Substitutions in a nanobody modelled against integration host factor subunit alpha

The target is integration host factor subunit alpha from Thermodesulfobacteriota: MRPKTFTKRELARRLHERFGFSERSMYRLVEVLLEEIKTALERGEEVKIVHFGSFRVHYRKPRRGVNPRTGEPMIIPGAKTVLFRAAPTLKASLHAQE

The starting nanobody is: QVQLQESGGGLVQAGGSLRLSCAVSGSNFRILIAGWYRQAPGKQREFVASILIFGDIRYRDSVKGRFTISRDNAKNTVYLQMNSLKPEDTAVYYCNALIVVRGSSLTLEEYWGQGTQVTVSS

Computed backbone of the complex, before any changes:
Amino acid sequence: MRPKTFTKRELARRLHERFGFSERSMYRLVEVLLEEIKTALERGEEVKIVHFGSFRVHYRKPRRGVNPRTGEPMIIPGAKTVLFRAAPTLKASLHAQE
Amino acid sequence: QVQLQESGGGLVQAGGSLRLSCAVSGSNFRILIAGWYRQAPGKQREFVASILIFGDIRYRDSVKGRFTISRDNAKNTVYLQMNSLKPEDTAVYYCNALIVVRGSSLTLEEYWGQGTQVTVSS
Repeated sequence: MRPKTFTKRELARRLHERFGFSERSMYRLVEVLLEEIKTALERGEEVKIVHFGSFRVHYRKPRRGVNPRTGEPMIIPGAKTVLFRAAPTLKASLHAQE
Repeated sequence: QVQLQESGGGLVQAGGSLRLSCAVSGSNFRILIAGWYRQAPGKQREFVASILIFGDIRYRDSVKGRFTISRDNAKNTVYLQMNSLKPEDTAVYYCNALIVVRGSSLTLEEYWGQGTQVTVSS
């Protein structure tokens, strides 16, 4: 069985079931939260969610490499990535499921 | 540092009214959900009312028509107007909020106040 994808709409439905506000309002709340996270990461700020983990931007420097198609030297351009680090309580929770 | 401070509790006769306030202090925060819960001695904490950042409101069935939740965004304060109070409403009332705080990092966290006692005499 392939893993199920958990979507914003499914999250909104579960929030509706838990808190009773309409699915539309819960979806809108999810989007506000995601926009806050996006904006923070765009500014290079760390996003910390207590008892869950943190997100941070990692900048990979440009470096020398070779063109895989031609074998010729080239500069591999830098890139930004987002790294997640689980909080200790989340790690403990995952192990407890074993 | 965000803190929640309740006020407005006290002793009141059945049929009377009280207005609870929950002042949220700190800097660079947004209140996504705010609400009130209550706990009578020997009972589990129960939901009373909540309000979304967008203005949507929910009430526990037993308080509908008697209680009104509102918020004043300029003062970062959430109110619970309690009318037609009954002895069954006697409890410690807690303010609760889900808050995004922006500082050196962005933090999403649930906050609770210390509680305020409401006692309704018959």

The site on the target includes a largely nonpolar helical face (Phe19, Met26, Leu29, Val32, Leu33, Ala40), with Phe21 in an adjoining loop and Ser25, Arg28 and Glu36 adding polarity. Beside it, Glu45 and Glu46 lead into a strand, Val47 to Ile49, followed by Val50. Numbering is sequential along each chain and follows no antibody scheme.

Nothing here is measured: the structures are predictions, and every effect comes from a computed rating of the interface. Each round changes the parent, meaning the best nanobody so far.

Round 1. L106Y replaces a CDR3 leucine that packs against target Glu36, Ala40 and Val47 and makes backbone hydrogen bonds with Glu46 and Lys48. Predicted binding is about the same, and the parent stays. Tyrosine keeps the Val47 contact, while its backbone pairs with Lys48 and Val50, so the loop seems to accommodate the ring by shifting along the strand.

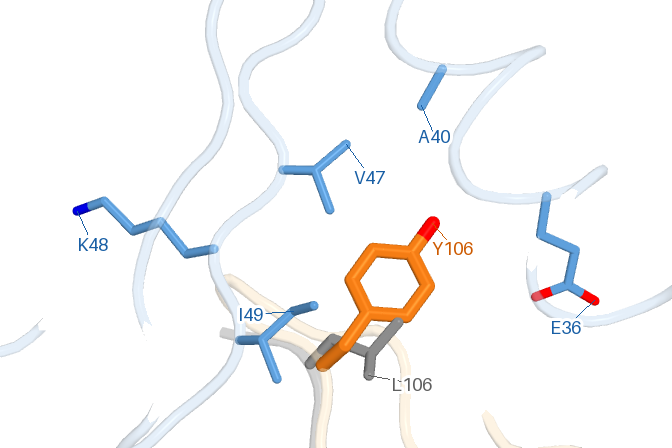
L106Y, with the old binder overlaid on the new pose, the old side chain gray, the new one orange, and target Glu36, Ala40, Val47, Lys48 and Ile49 blue. Throughout, dashed lines are the polar contacts of just the one model drawn; some don't hold up in repeat predictions, and the text doesn't count them.

Round 2. S105H changes the neighboring serine, which rests against target Glu46. The substitution is predicted to be harmless but is not kept. Histidine reaches both Glu46 and Lys48, with no evident benefit.

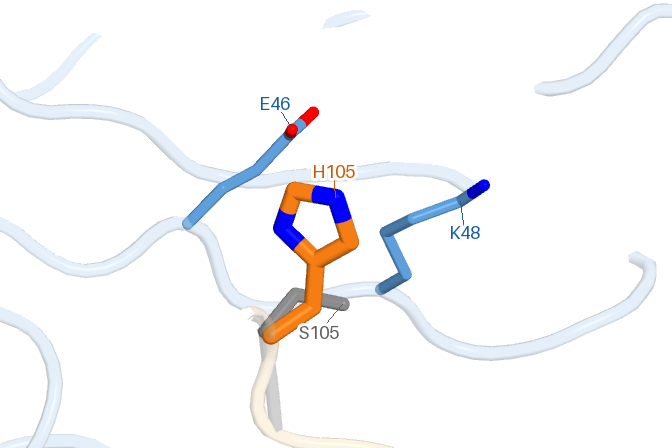
S105H beside target Glu46 and Lys48.

Round 3. L32Y alters a CDR1 leucine that contacts target Leu29. The variant is expected to be a stronger binder and becomes the parent. Tyrosine spans target Leu29, Val32 and Leu33, and covering more of this nonpolar face probably explains the gain. Elsewhere, binder Arg102 picks up hydrogen bonding to target Thr39.

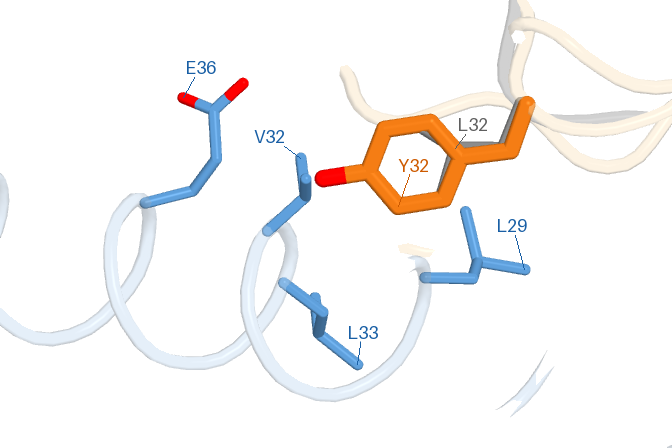
L32Y with target Leu29, Val32, Leu33 and Glu36.

Round 4. L106G removes the side chain that, in this parent, lies against target Glu36, Ile37, Ala40 and Val47. It is computed to be unfavorable and is dropped. Glycine only grazes target Lys48 and Ile49, and the backbone bonds to Glu46 and Lys48 disappear. A sizable side chain likely holds this stretch of CDR3 against the strand.

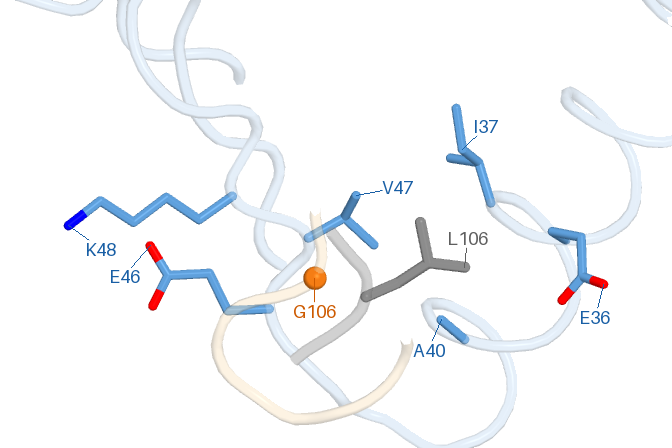
L106G with target Glu36, Ile37, Ala40, Glu46, Val47 and Lys48.

Round 5. I57V shortens a CDR2 residue that hardly reaches target Phe21. It scores level with the parent, which stays. Valine is just as peripheral, so the missing methyl group probably had little to do.

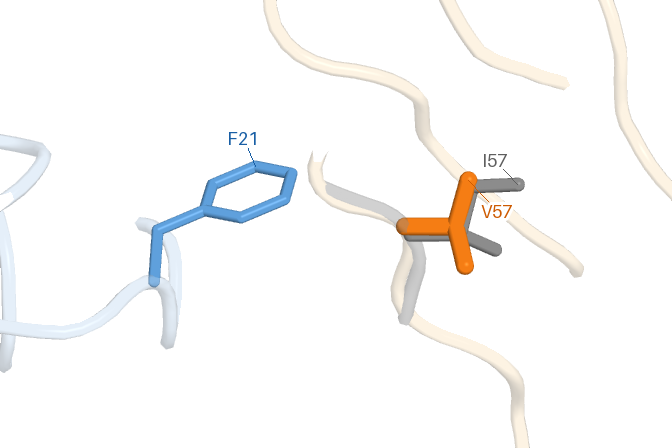
I57V near target Phe21.

Round 6. S105K replaces a serine that now touches both target Glu46 and Lys48. Predicted binding hardly moves, and serine is retained. Lysine keeps both contacts but brings its positive charge close to Lys48, which may cancel any attraction to Glu46.

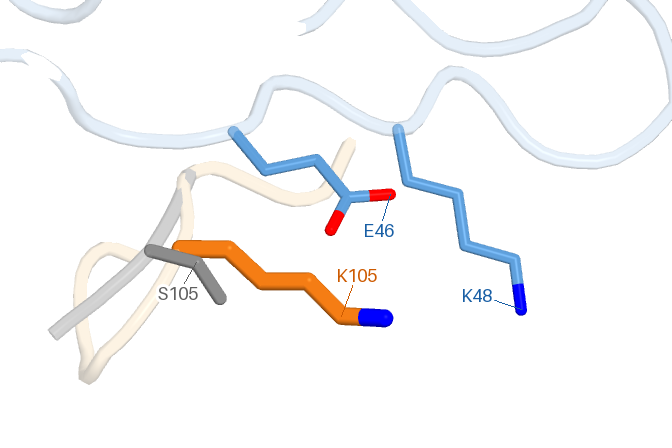
S105K with target Glu46 and Lys48.

Round 7. S105R puts arginine in place of the same serine, next to target Glu46 and Lys48. The result is computed to be neutral, leaving the parent unchanged. Arginine forms a salt bridge with Glu46 but also sits near the like charge of Lys48. With serine, histidine, lysine and arginine all comparable, this position looks permissive.

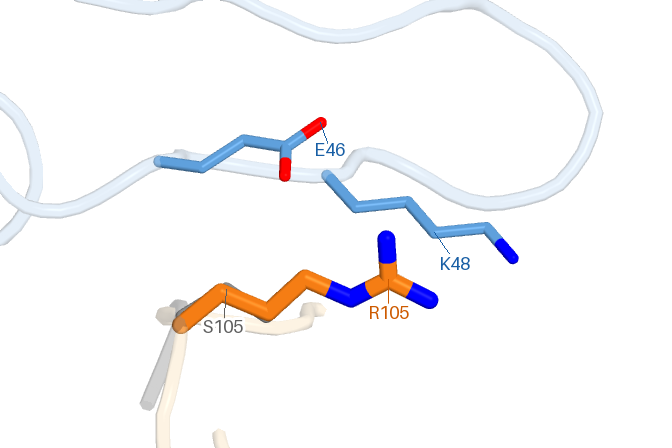
S105R with target Glu46 and Lys48.

Round 8. R102V replaces a CDR3 arginine that hydrogen-bonds to target Thr39, packs against Ala40 and forms a salt bridge with Glu45, close to the positive Arg43. The variant scores about even with the parent and is set aside. Valine merely brushes target Glu36. The lost polar contacts may have been worth little, given competition from water and repulsion from Arg43.

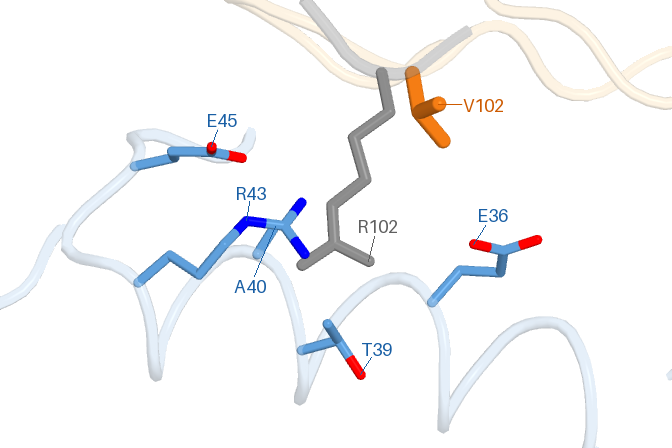
R102V with target Glu36, Thr39, Ala40, Arg43 and Glu45.

Round 9. F54D exchanges a CDR2 ring lying across target Arg28, Leu29 and Val32 for an acid. Predicted binding is weaker, so phenylalanine stays. Aspartate makes a salt bridge with Arg28 but gives up the packing. The ion pair apparently cannot make up for uncovering the nonpolar helix surface.

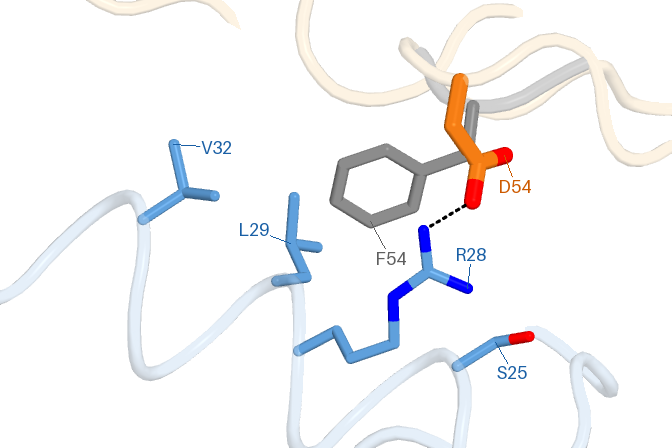
F54D with target Ser25, Arg28, Leu29 and Val32.

Round 10. D56T changes a CDR2 aspartate that contacts target Phe21 and hydrogen-bonds to Ser25. It is predicted to be harmless, though it does not displace the parent. Threonine keeps the Phe21 contact without the hydrogen bond, suggesting that the bond contributes little.

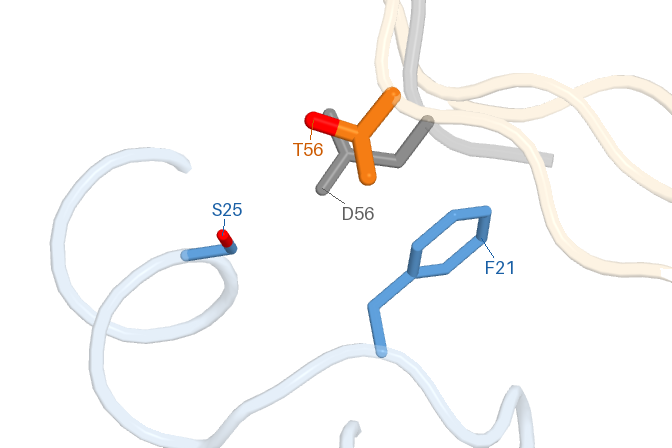
D56T with target Phe21 and Ser25.

Round 11. R30K swaps the CDR1 arginine that forms a salt bridge with target Glu36. The variant is expected to bind about as well and is not carried forward. Lysine makes the same bridge, so either cation seems to serve.

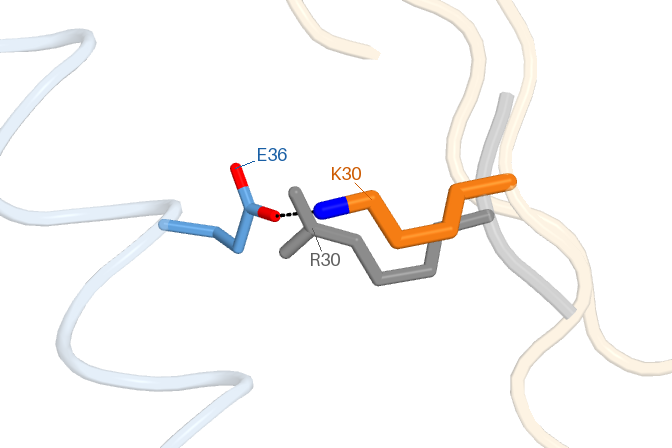
R30K with target Glu36.

Round 12. S104R enlarges a CDR3 serine on the fringe of target Glu45 and Glu46. Predicted binding is essentially unchanged, as is the parent. Arginine scarcely reaches either acid, so its charge probably finds no useful partner.

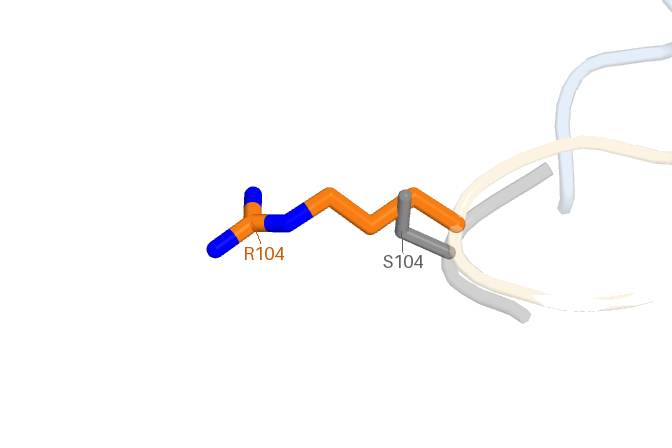
S104R, with no target residue close enough to be drawn.

Round 13. D56N takes the charge off the aspartate that meets target Phe21 and Ser25. It is computed to be neutral and is not adopted. Like threonine, asparagine holds on to Phe21 and loses the bond to Ser25, so neither the charge nor that bond appears necessary.

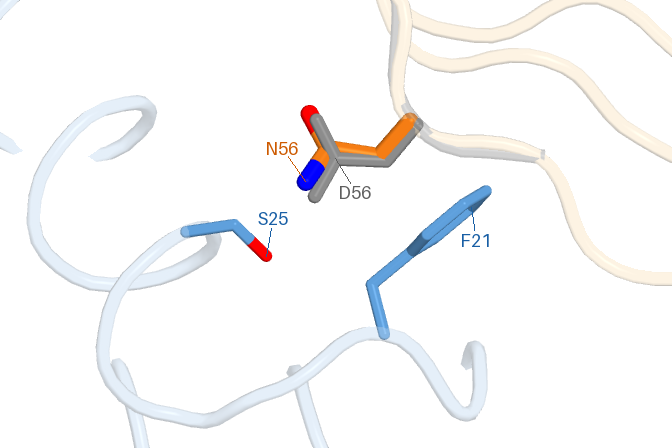
D56N with target Phe21 and Ser25.

Round 14. Y32S replaces the tyrosine covering target Leu29, Val32 and Leu33. This variant scores below the parent, and tyrosine remains. Serine makes only glancing contact with Leu29 and Leu33. Since tyrosine outdoes both leucine and serine in the predictions, the likely asset is its broad ring, for which a hydroxyl alone is no substitute.

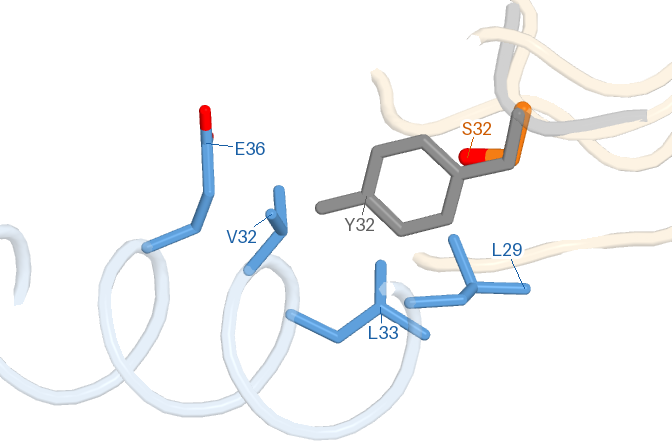
Y32S with target Leu29, Val32, Leu33 and Glu36.

Round 15. I33M changes a CDR1 isoleucine packed against target Phe19 and Leu29. The substitution is predicted to be helpful and gives the new parent. Methionine itself only skims target Phe21, so its own contacts do not explain the gain. However, binder Tyr32 now reaches target Glu36, while binder Leu108 packs against target Ile49 and makes a backbone bond with Lys48. An unbranched side chain may let the loops settle differently, although that backbone bond also appears in neutral variants.

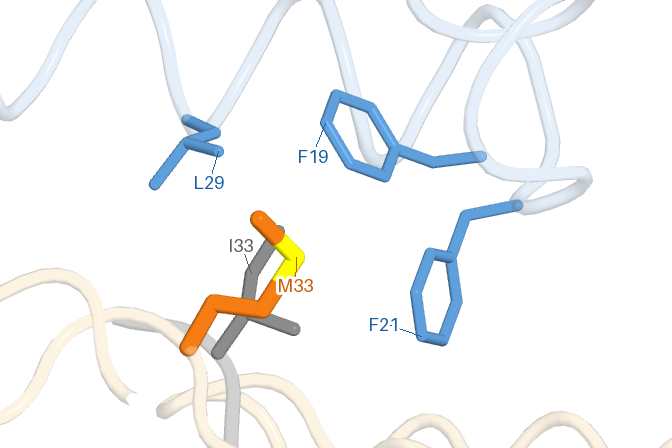
I33M with target Phe19, Phe21 and Leu29.

Round 16. E109I replaces a CDR3 glutamate that leans on target Val50. Predicted binding stays about where it was, and the parent is kept. Isoleucine makes the same contact, so a more hydrophobic partner for Val50 seems to add nothing.

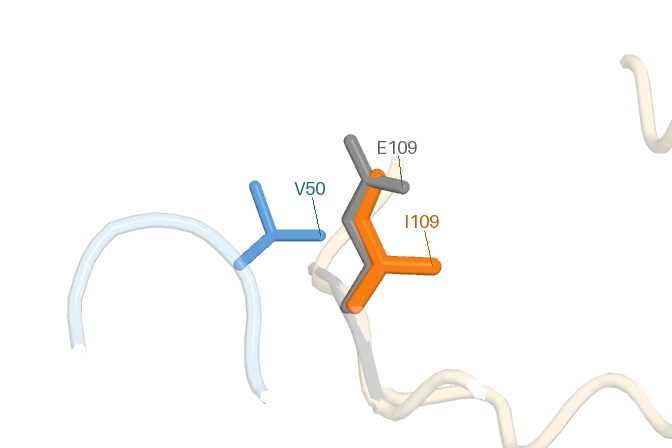
E109I beside target Val50.

Round 17. E109G strips the side chain from that same glutamate next to target Val50. The change is computed to be favorable and is carried forward. Glycine has almost no contact with Val50, so added packing is not the explanation. Nor is losing the charge likely to be enough, since isoleucine was neutral. Less bulk or more backbone freedom may help the adjacent binder Leu108 lie along the target strand.

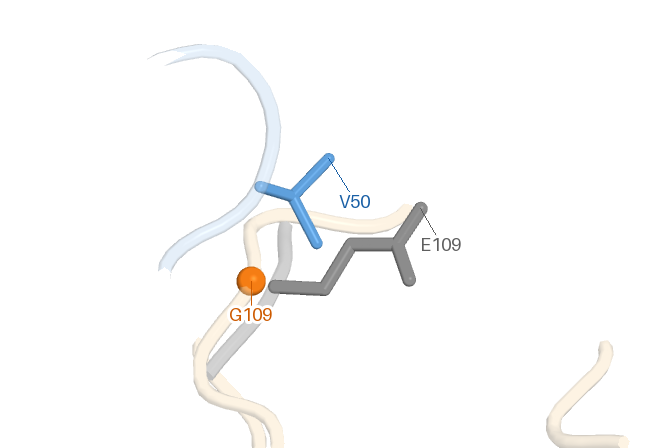
E109G beside target Val50.

Round 18. L106R puts a charge in place of the leucine packed against target Glu36, Ala40 and Val47. It scores on a par with the parent, so leucine stays. Arginine keeps the Ala40 contact and the backbone bonds, forms salt bridges with target Glu36 and Glu45, and hydrogen-bonds to Thr39. It also approaches target Arg43, and binder Arg30 loses its own bridge to Glu36, so gains and losses plausibly cancel.

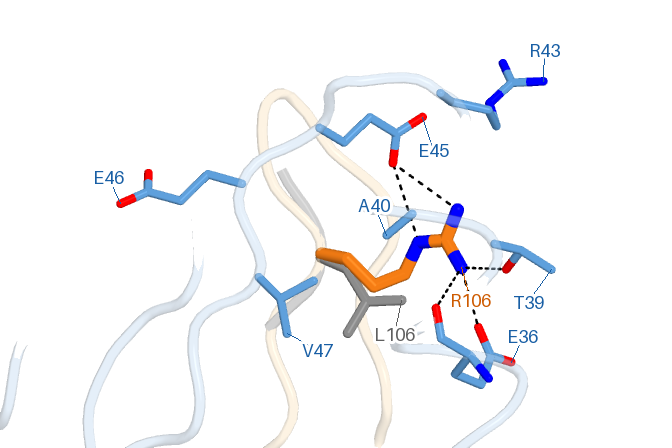
L106R with target Glu36, Thr39, Ala40, Arg43, Glu45, Glu46 and Val47.

Round 19. S50I replaces a CDR2 serine touching target Phe21. It is computed to be neutral and is not kept. Isoleucine contacts both Phe19 and Phe21, but the extra reach at this end of the site seems to count for little.

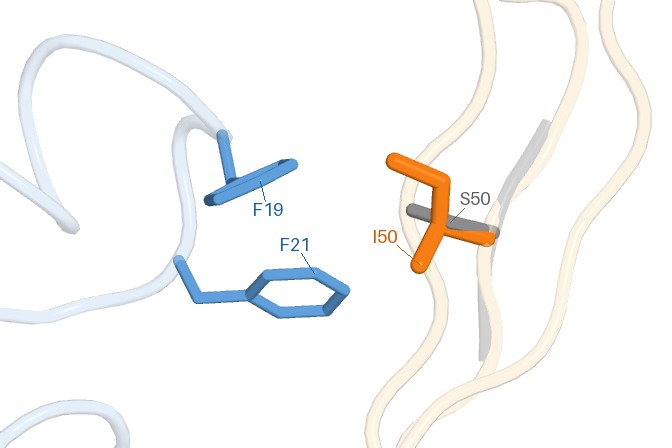
S50I with target Phe19 and Phe21.

The best design is the one from round 17, carrying L32Y/I33M/E109G. It scores far above the starting nanobody, and its interface is predicted with confidence. Its sequence is: QVQLQESGGGLVQAGGSLRLSCAVSGSNFRIYMAGWYRQAPGKQREFVASILIFGDIRYRDSVKGRFTISRDNAKNTVYLQMNSLKPEDTAVYYCNALIVVRGSSLTLGEYWGQGTQVTVSS

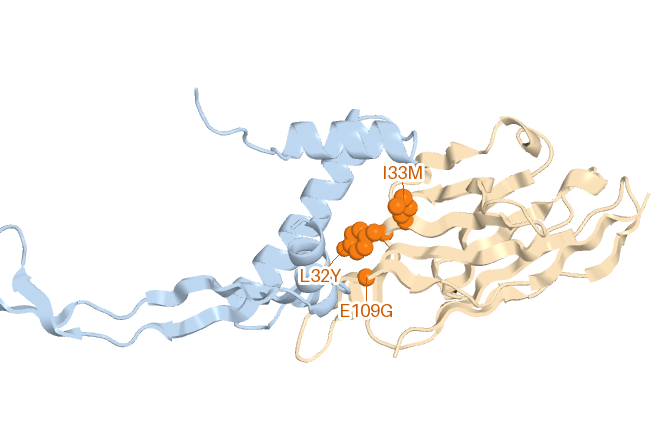
The final complex, with the target pale blue, the binder pale orange, and the side chains that differ from the start as orange spheres.

The predictions favor a binder that covers the target's helical face around Leu29, Val32 and Leu33 with aromatic rings. Binder Tyr32 and Phe54 do this, and in the final model Tyr32 also hydrogen-bonds to target Glu36. Methionine is preferred to isoleucine at binder position 33, where it ends up against target Phe19.

The other anchor is CDR3, where binder Leu106 and Leu108 pair their backbones with target Glu46, Lys48 and Val50. Position 106 appears to need a substantial side chain, whether leucine, tyrosine or arginine, while glycine is favored at 109. Binder positions 30, 50, 56, 57, 102, 104 and 105 tolerate the substitutions tried, and added salt bridges bring no predicted gain. The things to avoid, by these predictions, are shrinking residue 32 or 106 to a very small one and trading the ring at 54 for a short, charged side chain.